Nanobody variants modelled against a gammaproteobacterial adhesin

Target, an adhesin from Gammaproteobacteria: MRMIFTFIFLLPALALADTTTYLCNYGSYSDQEGNHKVKNKFELNFIVDKDTSKSYLLGNNGSSEVKLFESSDQLAFIEITATGNLMTTAIDSKFNSVHSRNSIMFGEMLPSQYYGKCEVK

Starting nanobody (VHH), with residues numbered sequentially along the chain: QVQLQESGGGLVQAGGSLRLSCKASGILVQVYDMTWYRQAPGKERELVALISAFGLKKTVDSVKGRFTISRDNVQNTVYLEMNNLKPEDTAVYYCNAEDLSGVDHYWGQGTQVTVSS

The predicted pose of the binder on its target:
Amino acid sequence: MRMIFTFIFLLPALALADTTTYLCNYGSYSDQEGNHKVKNKFELNFIVDKDTSKSYLLGNNGSSEVKLFESSDQLAFIEITATGNLMTTAIDSKFNSVHSRNSIMFGEMLPSQYYGKCEVK
Amino acid sequence: QVQLQESGGGLVQAGGSLRLSCKASGILVQVYDMTWYRQAPGKERELVALISAFGLKKTVDSVKGRFTISRDNVQNTVYLEMNNLKPEDTAVYYCNAEDLSGVDHYWGQGTQVTVSS
Repeated sequence: MRMIFTFIFLLPALALADTTTYLCNYGSYSDQEGNHKVKNKFELNFIVDKDTSKSYLLGNNGSSEVKLFESSDQLAFIEITATGNLMTTAIDSKFNSVHSRNSIMFGEMLPSQYYGKCEVK
Repeated sequence: QVQLQESGGGLVQAGGSLRLSCKASGILVQVYDMTWYRQAPGKERELVALISAFGLKKTVDSVKGRFTISRDNVQNTVYLEMNNLKPEDTAVYYCNAEDLSGVDHYWGQGTQVTVSS
């Protein structure tokens, strides 16, 4: 009776970080001149890393750390850009979202609010 | 790799015209806020013109009516049309790209504009 030794190769399981992703798409915005449609894709990708309690906004080629604030009925992400602009993103319990931007350029305040929806991944 | 490459600078007499180009690779100019800056020797870099991802155009008052920013999404290029050039417009002109999230920032290497009197 020949005993056959079967080598079972255990592939290393890729350990996924305990993260939640919010993928937000905005179809319209308002500014001082009224309401407008977003003509091109405007998408924001937020990652919440539960293991580190840190949150990130992903760009095309990098990321920036953002602050997450939670309350009973909403999430808020707060970003201060490298140029010092304050940007906020609120997401309600139905995944509606407002992204607000305040920019000062050419001596003018250029405020805008973007309206859309997010998906949880 | 993301690159912004400025071109179209040179030597021109006062009252002349130039068109600067900023050709992008690795990003799509239509989803970025695109800005022209300039820096004269011994001076701070200053804003000149903006075209936002959504088509808002702005120029600094000193060039209003003389400079026009535009974008060609097919060529993935932003332009600065400079008319009625003055010696004070002499500078290195830089293209900048910032995405709407504020995460991605890119600069070109610049193109020299020299306006002789």

All structures and binding outcomes described here were computed, and none rests on a measured affinity.

1. Q30Y/T59D/G102R, with one mutation in each CDR, ranked lower than the starting design. The variant introduced an aromatic ring in CDR1, an acid in CDR2 and a long basic side chain in place of a flexible CDR3 glycine. Neither design could be placed reliably on the target, so no contacts explained the difference. The start remained the running best.

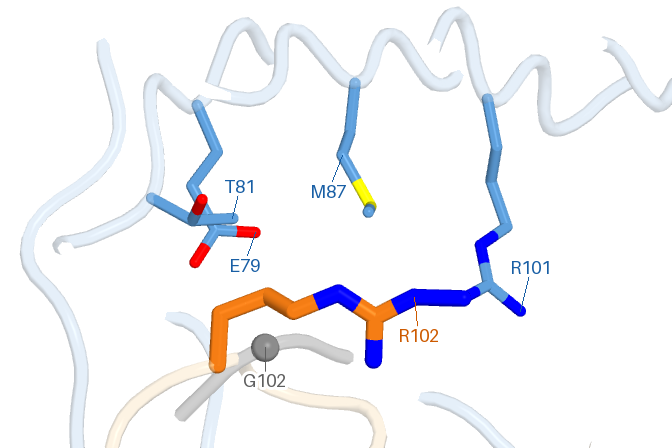
Binder mutation G102R near target E79, T81, M87 and R101, with the old side chain gray, the new one orange and target residues blue. Only one of the repeated predictions is pictured each time, with dashes for its possible hydrogen bonds; some don't hold up in repeat predictions, and the text doesn't count them.

2. S101W, in CDR3, also underperformed the start in silico. A small hydroxyl side chain became a bulky indole, but the binding mode was uncertain with either, leaving no structural explanation. The mutation was dropped.

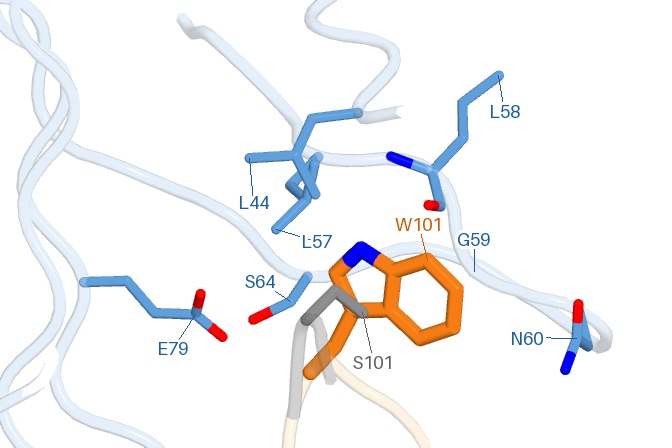
Binder mutation S101W with target L44, L57, G59, N60 and E79.

3. Q30E/K58R was predicted to be advantageous and became the running best. The nanobody now adopted a well-defined pose. In CDR1, E30 lay against target loop residue N40, while R58 in CDR2 formed salt bridges with target E33 and E108 and rested on target F106. Arginine's broad, flat cationic group plausibly suited a patch combining acids with an aromatic ring, although the two mutations could not be credited separately.

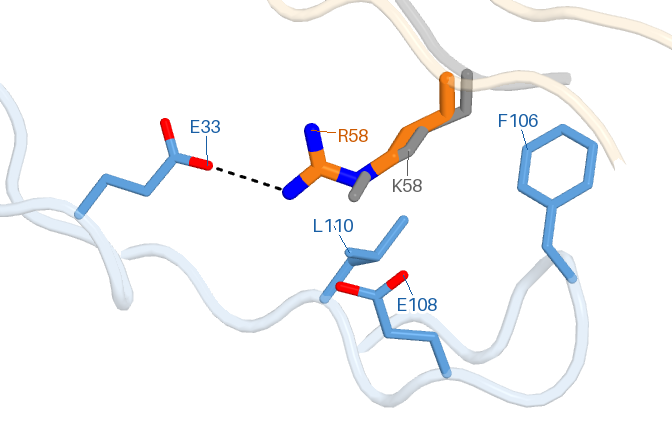
Binder mutation K58R with target E33, F106, E108 and L110.

4. R58N/L100A was a poorer predicted binder, and its pose was no longer reliable. Asparagine in CDR2 lacked the charge and reach with which R58 had engaged target E33 and E108. Alanine in CDR3 removed most of the side chain that had packed against target F42. Either loss could have been responsible, and both original residues were retained.

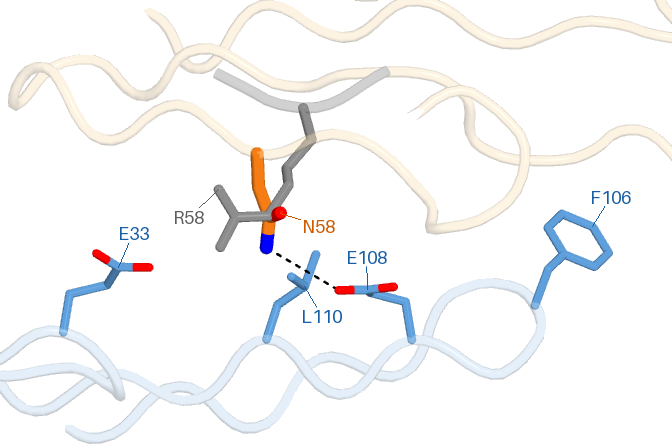
Binder mutation R58N with target E33, F106, E108 and L110.

5. D104R, in CDR3, sent computed binding sharply down and was discarded. D104 had sat against target G59 and N60 and hydrogen-bonded to the backbone of target N60 and N61, whereas the variant had no dependable pose. A short carboxylate is well suited to accepting hydrogen bonds from the backbone amides of a loop. Arginine, a much longer donor, probably could not fill that role.

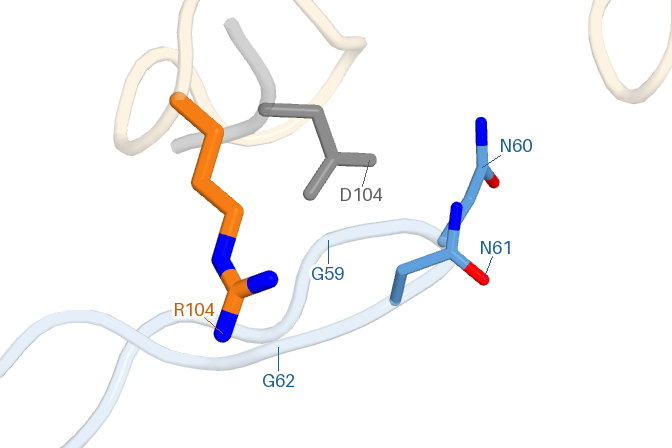
Binder mutation D104R, overlaid on the earlier design's pose, with target G59, N60, N61 and G62.

6. L56E/V103P/Y106D was predicted to be severely damaging and was not kept. No convincing pose remained, and each mutation offered a possible cause. L56 in CDR2 had grazed target E33, so glutamate risked repulsion. In CDR3, V103 had packed against target strand residues L57, G59 and S63, where proline may have distorted the binder's backbone. Y106 had hydrogen-bonded to target N61, perhaps beyond an aspartate's reach.

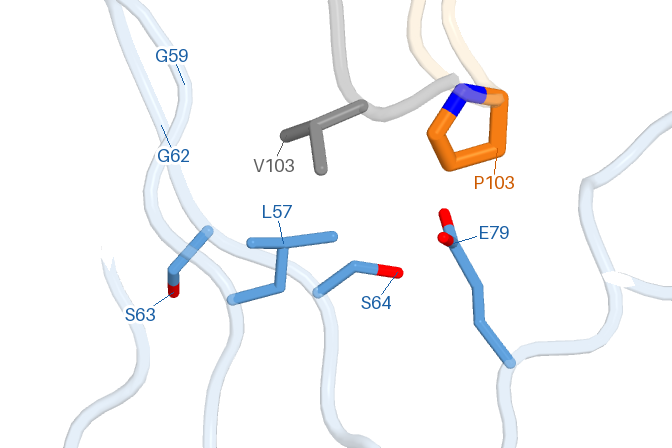
Binder mutation V103P, overlaid on the earlier design's pose, with target L57, G59, S63 and S64.

7. F54E, in CDR2, outperformed the running best in silico and replaced it. F54 had packed against target Y29 and Y114 and made a backbone hydrogen bond to Y29. Glutamate gave up that bond but kept the packing, adding a salt bridge to target R101 and a hydrogen bond to Y114. Binder L100 also came to rest on R101. The site appeared to reward a side chain that could lie along the rings and also pair with the neighbouring positive charge.

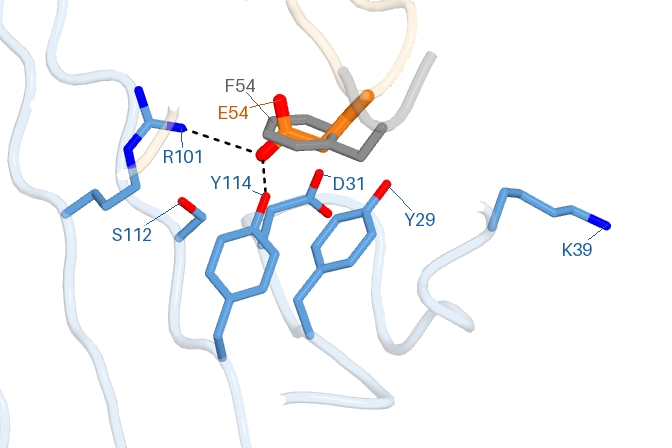
Binder mutation F54E with target Y29, R101, S112 and Y114.

8. T59R, in CDR2, left computed binding essentially unchanged and was not adopted. Threonine and arginine both only brushed target F106. The added length and charge found no partner, as might be expected at the rim of an interface.

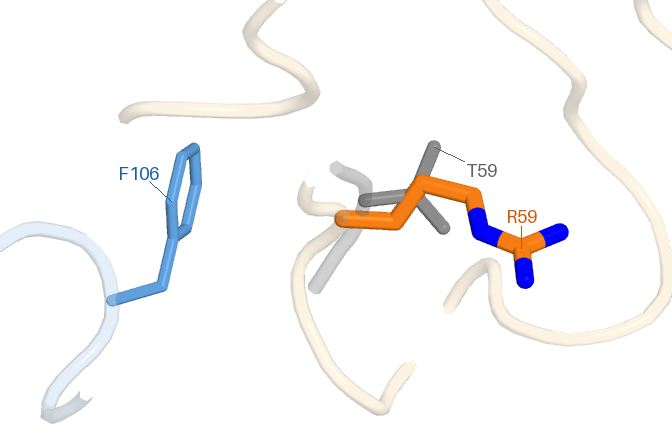
Binder mutation T59R with target F106.

9. E30L/Y32F, both in CDR1, was predicted to be tolerated, without displacing the running best. Leucine lay against target N40 as glutamate had, suggesting that this contact did not require a charge. Phenylalanine lacked the hydroxyl for Y32's hydrogen bond to target N60. Elsewhere, binder E54 lost its contacts with target R101 and Y114, while binder D104 gained a hydrogen bond to the target N61 backbone and binder H105 met target A82. These shifts may have offset one another.

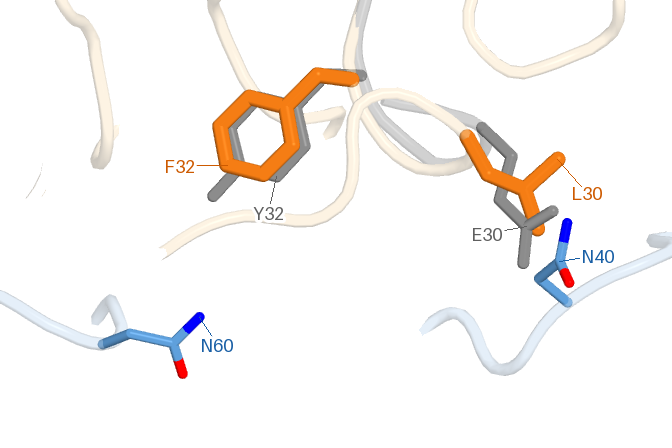
Binder mutations E30L/Y32F with target N40 and N60.

10. Y106G, in CDR3, ranked about level with the running best and was not carried forward. In that design the tyrosine only skimmed target N60 and N61, and glycine made no persistent contact. Binder Q1 and D104 picked up hydrogen bonds to N61, while binder E54 lost its packing on target Y114. The ring seemed dispensable in this background.

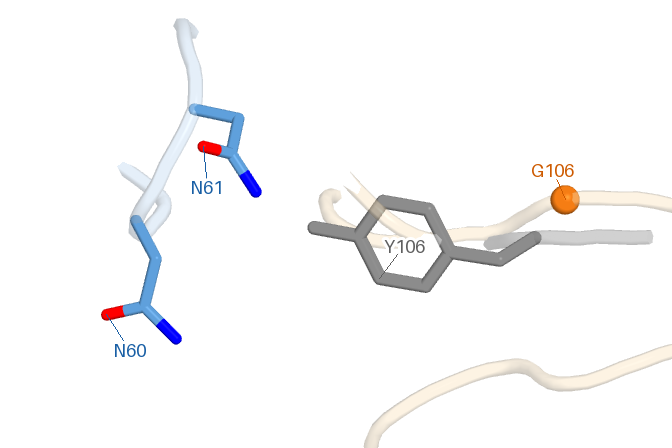
Binder mutation Y106G with target N60 and N61.

11. D33I/L56W/V103I, spanning all three CDRs, ranked lower and was set aside. Isoleucine at binder position 33 exchanged a salt bridge with target R101 for packing on target M105. W56 spread over target Q32, E33 and L110, where leucine had made only slight contact with L110. I103 stayed on target L57, S63 and S64 but touched G62 instead of G59. Among other shifts, binder Y32 lost its hydrogen bond to target N60. The added hydrophobic contact may not have repaid the lost polar interactions, though no mutation was isolated.

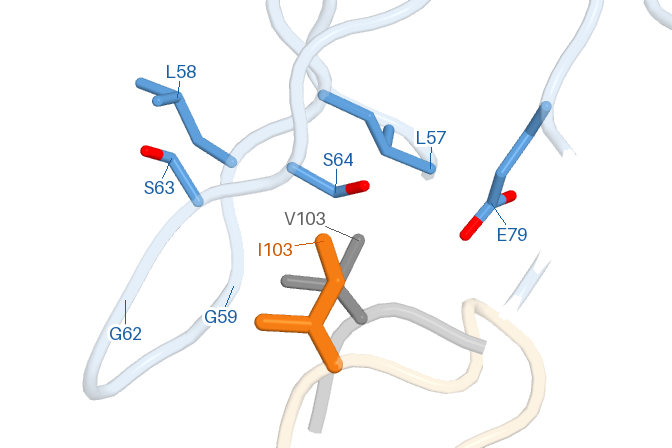
Binder mutation V103I with target L57, G59, G62, S63 and S64.

12. L56K/E98W/V103M was a better predicted binder and became the running best. K56 in CDR2 packed on target L110 and formed salt bridges with target D31 and E33, a natural match between a long basic side chain and an acidic loop. In CDR3, W98 settled against target T83, which glutamate had scarcely reached, and M103 preserved valine's contacts with target L57, G59, S63 and S64. CDR1 also rearranged, with E30 gaining a hydrogen bond to target N40 and Y32 losing its bond to target N60. The new charge pairing was a plausible contributor, but the gain belonged to the combination.

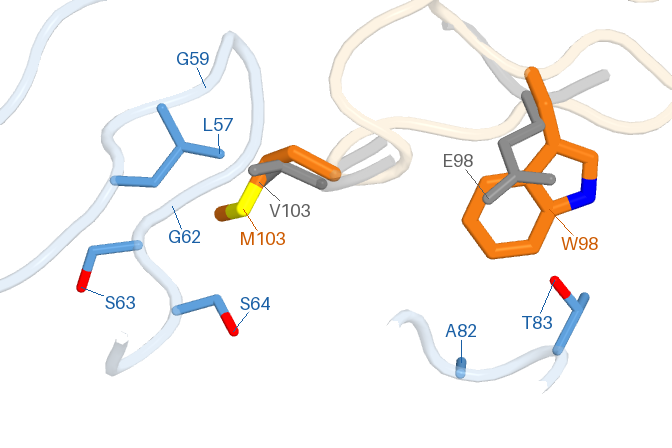
Binder mutations V103M/E98W with target L57, G59, S63, S64 and T83.

13. S101E, in CDR3, was predicted to be strongly damaging and was rejected. Serine had loosely touched a pocket lined by target F42, L44, L57, E79, T81, M87 and H99. Glutamate packed on L44 and L57 and hydrogen-bonded to H99, but brought its charge close to E79. Neighbouring binder L100 lost its backbone hydrogen bond to H99 and its packing on target Y114, and binder D104 drew away from target G59. Repulsion and crowding probably both unsettled CDR3.

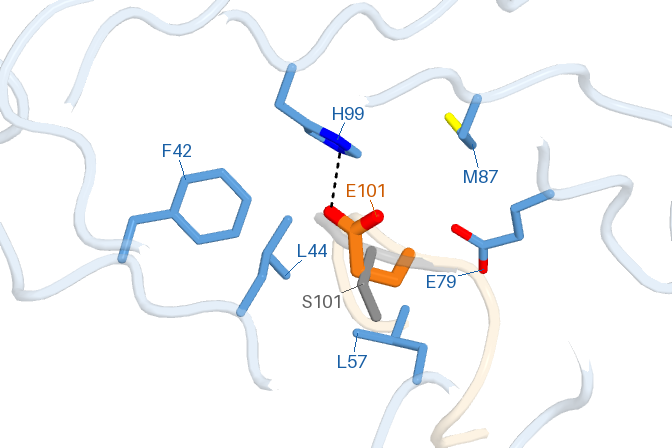
Binder mutation S101E with target F42, L44, L57, E79, M87 and H99.

14. S101L likewise ranked far lower, and serine was retained. Although leucine was uncharged and much of the pocket's lining was hydrophobic, the variant could not be positioned with confidence. Charge alone therefore did not account for the behaviour of this position. Limited room was the simplest inference consistent with the tryptophan, glutamate and leucine variants.

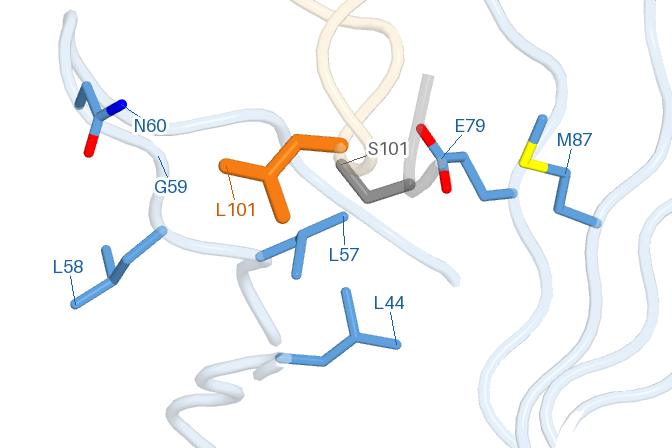
Binder mutation S101L, overlaid on the earlier design's pose, with target L44, L57, E79 and M87.

15. L28P, in CDR1, raised computed binding and was carried forward. Proline lay against target N40 just as leucine had. The difference appeared at binder E30, which gained packing on target V38 and hydrogen bonds to the backbone of target K39 and N40. By restricting the backbone, proline may have held CDR1 in a shape that fitted this target loop.

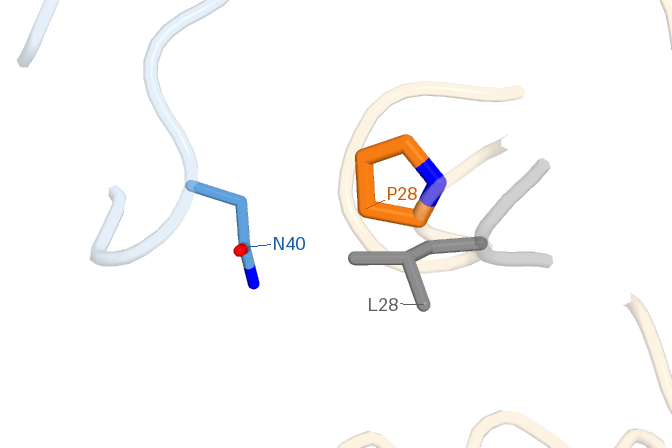
Binder mutation L28P with target N40.

16. P28T/W98R underperformed in silico and was not kept. Threonine in CDR1 still contacted target N40, but binder E30 lost the interactions with target V38, K39 and N40 that had accompanied proline, consistent with a conformational role for P28. In CDR3, arginine made only marginal contact with target T83, where tryptophan had packed. Either change could have lowered the ranking.

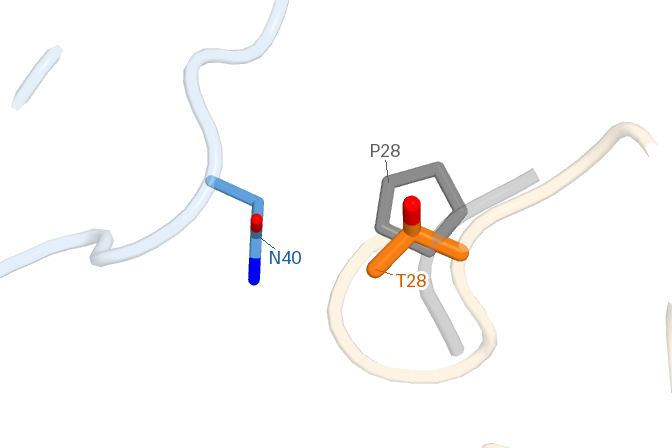
Binder mutation P28T with target N40.

17. V31L/H105E ranked higher and took over as the running best. In CDR1, the longer leucine kept valine's contact with target F42 and also reached target N40. CDR3 position 105 only grazed target N61, whether as histidine or glutamate. Binder Y106 gained a hydrogen bond to N61, while binder E30 lost its contacts with target V38 and K39. Fuller packing by L31 was a reasonable explanation, although an effect of E105 could not be excluded.

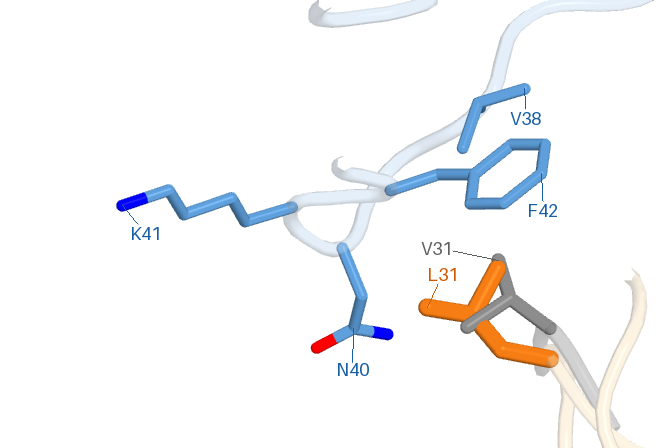
Binder mutation V31L with target V38, N40, K41 and F42.

18. W98E/S101E, both in CDR3, lowered computed binding and was discarded. Reverting position 98 to glutamate removed the packing on target T83. As in variant 13, E101 contacted target L44, L57 and H99 but sat near the like-charged E79, and binder L100 again lost its backbone hydrogen bond to H99. Because S101E had been unfavorable alone, the separate cost of losing W98 remained unclear.

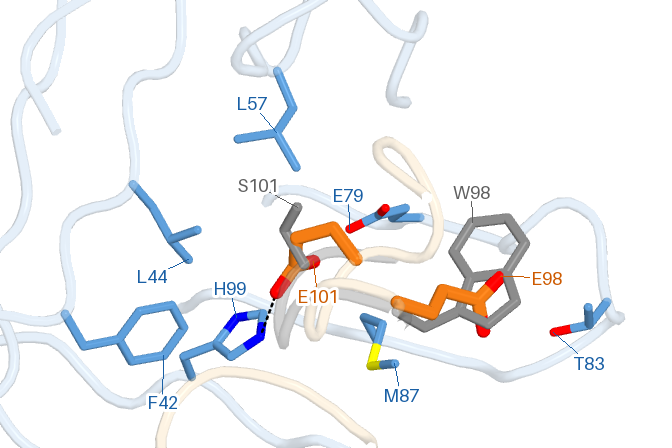
Binder mutations S101E/W98E with target L44, L57, E79, T83 and H99.

19. Y32T/K57A was predicted to be neutral, and the running best stood. Y32 in CDR1 had by now only a faint contact with target N60, which threonine lost, and CDR2 position 57 made no lasting contact as lysine or alanine. Binder V60 and M103 gained packing on target F106 and L58, respectively, while binder R58 lost packing on target E108 and binder L100 and Y106 lost hydrogen bonds. Both mutated side chains appeared peripheral.

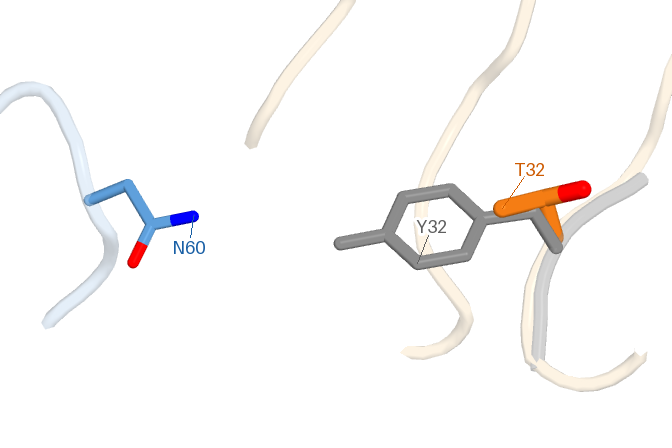
Binder mutation Y32T with target N60.

The best design overall was variant 17, carrying L28P/Q30E/V31L/F54E/L56K/K58R/E98W/V103M/H105E. It ranked far higher than the start and had a confidently predicted interface.

Final sequence: QVQLQESGGGLVQAGGSLRLSCKASGIPVELYDMTWYRQAPGKERELVALISAEGKKRTVDSVKGRFTISRDNVQNTVYLEMNNLKPEDTAVYYCNAWDLSGMDEYWGQGTQVTVSS

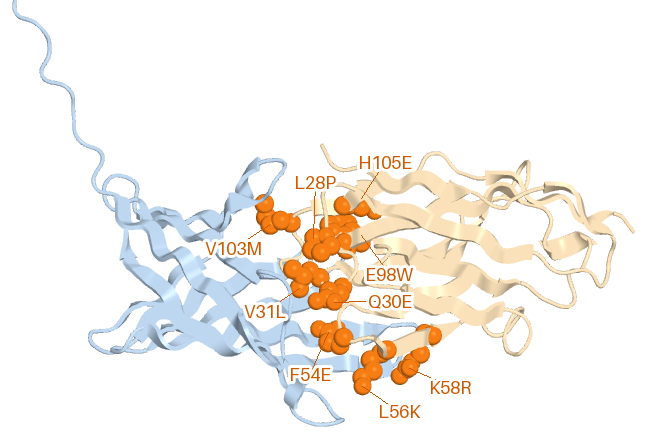
The final complex, with the target pale blue, the binder pale orange and side chains that differ from the start shown as orange spheres.

The predictions favored a binder that matched the target's charges patch by patch. Long basic side chains at binder positions 56 and 58 faced target D31, E33 and E108, while acids at binder positions 33 and 54 paired with target R101. Of these, only F54E was tested alone. Nearby, binder L47, L50 and S52 covered the surface formed by target M105 and F106. In CDR1, the models preferred proline at position 28, with E30 and L31 completing the fit against target N40 and F42.

In CDR3, the predictions favored leucine at position 100 against target F42, R101 and Y114, a small serine at 101, and aspartate at 104 to bond with the backbone of target N60 and N61. Methionine at 103, lying along target L57, G59, S63 and S64, and tryptophan at 98, on target T83, were supported only in combination. Binder positions 32, 57, 59 and 106 accepted the substitutions tried in variants that ranked about level. The clearest changes to avoid were a larger or acidic residue at binder position 101 and arginine at 104. Evidence from combined mutations also argued against an acid at 56, proline at 103, and removing D33, R58 or L100.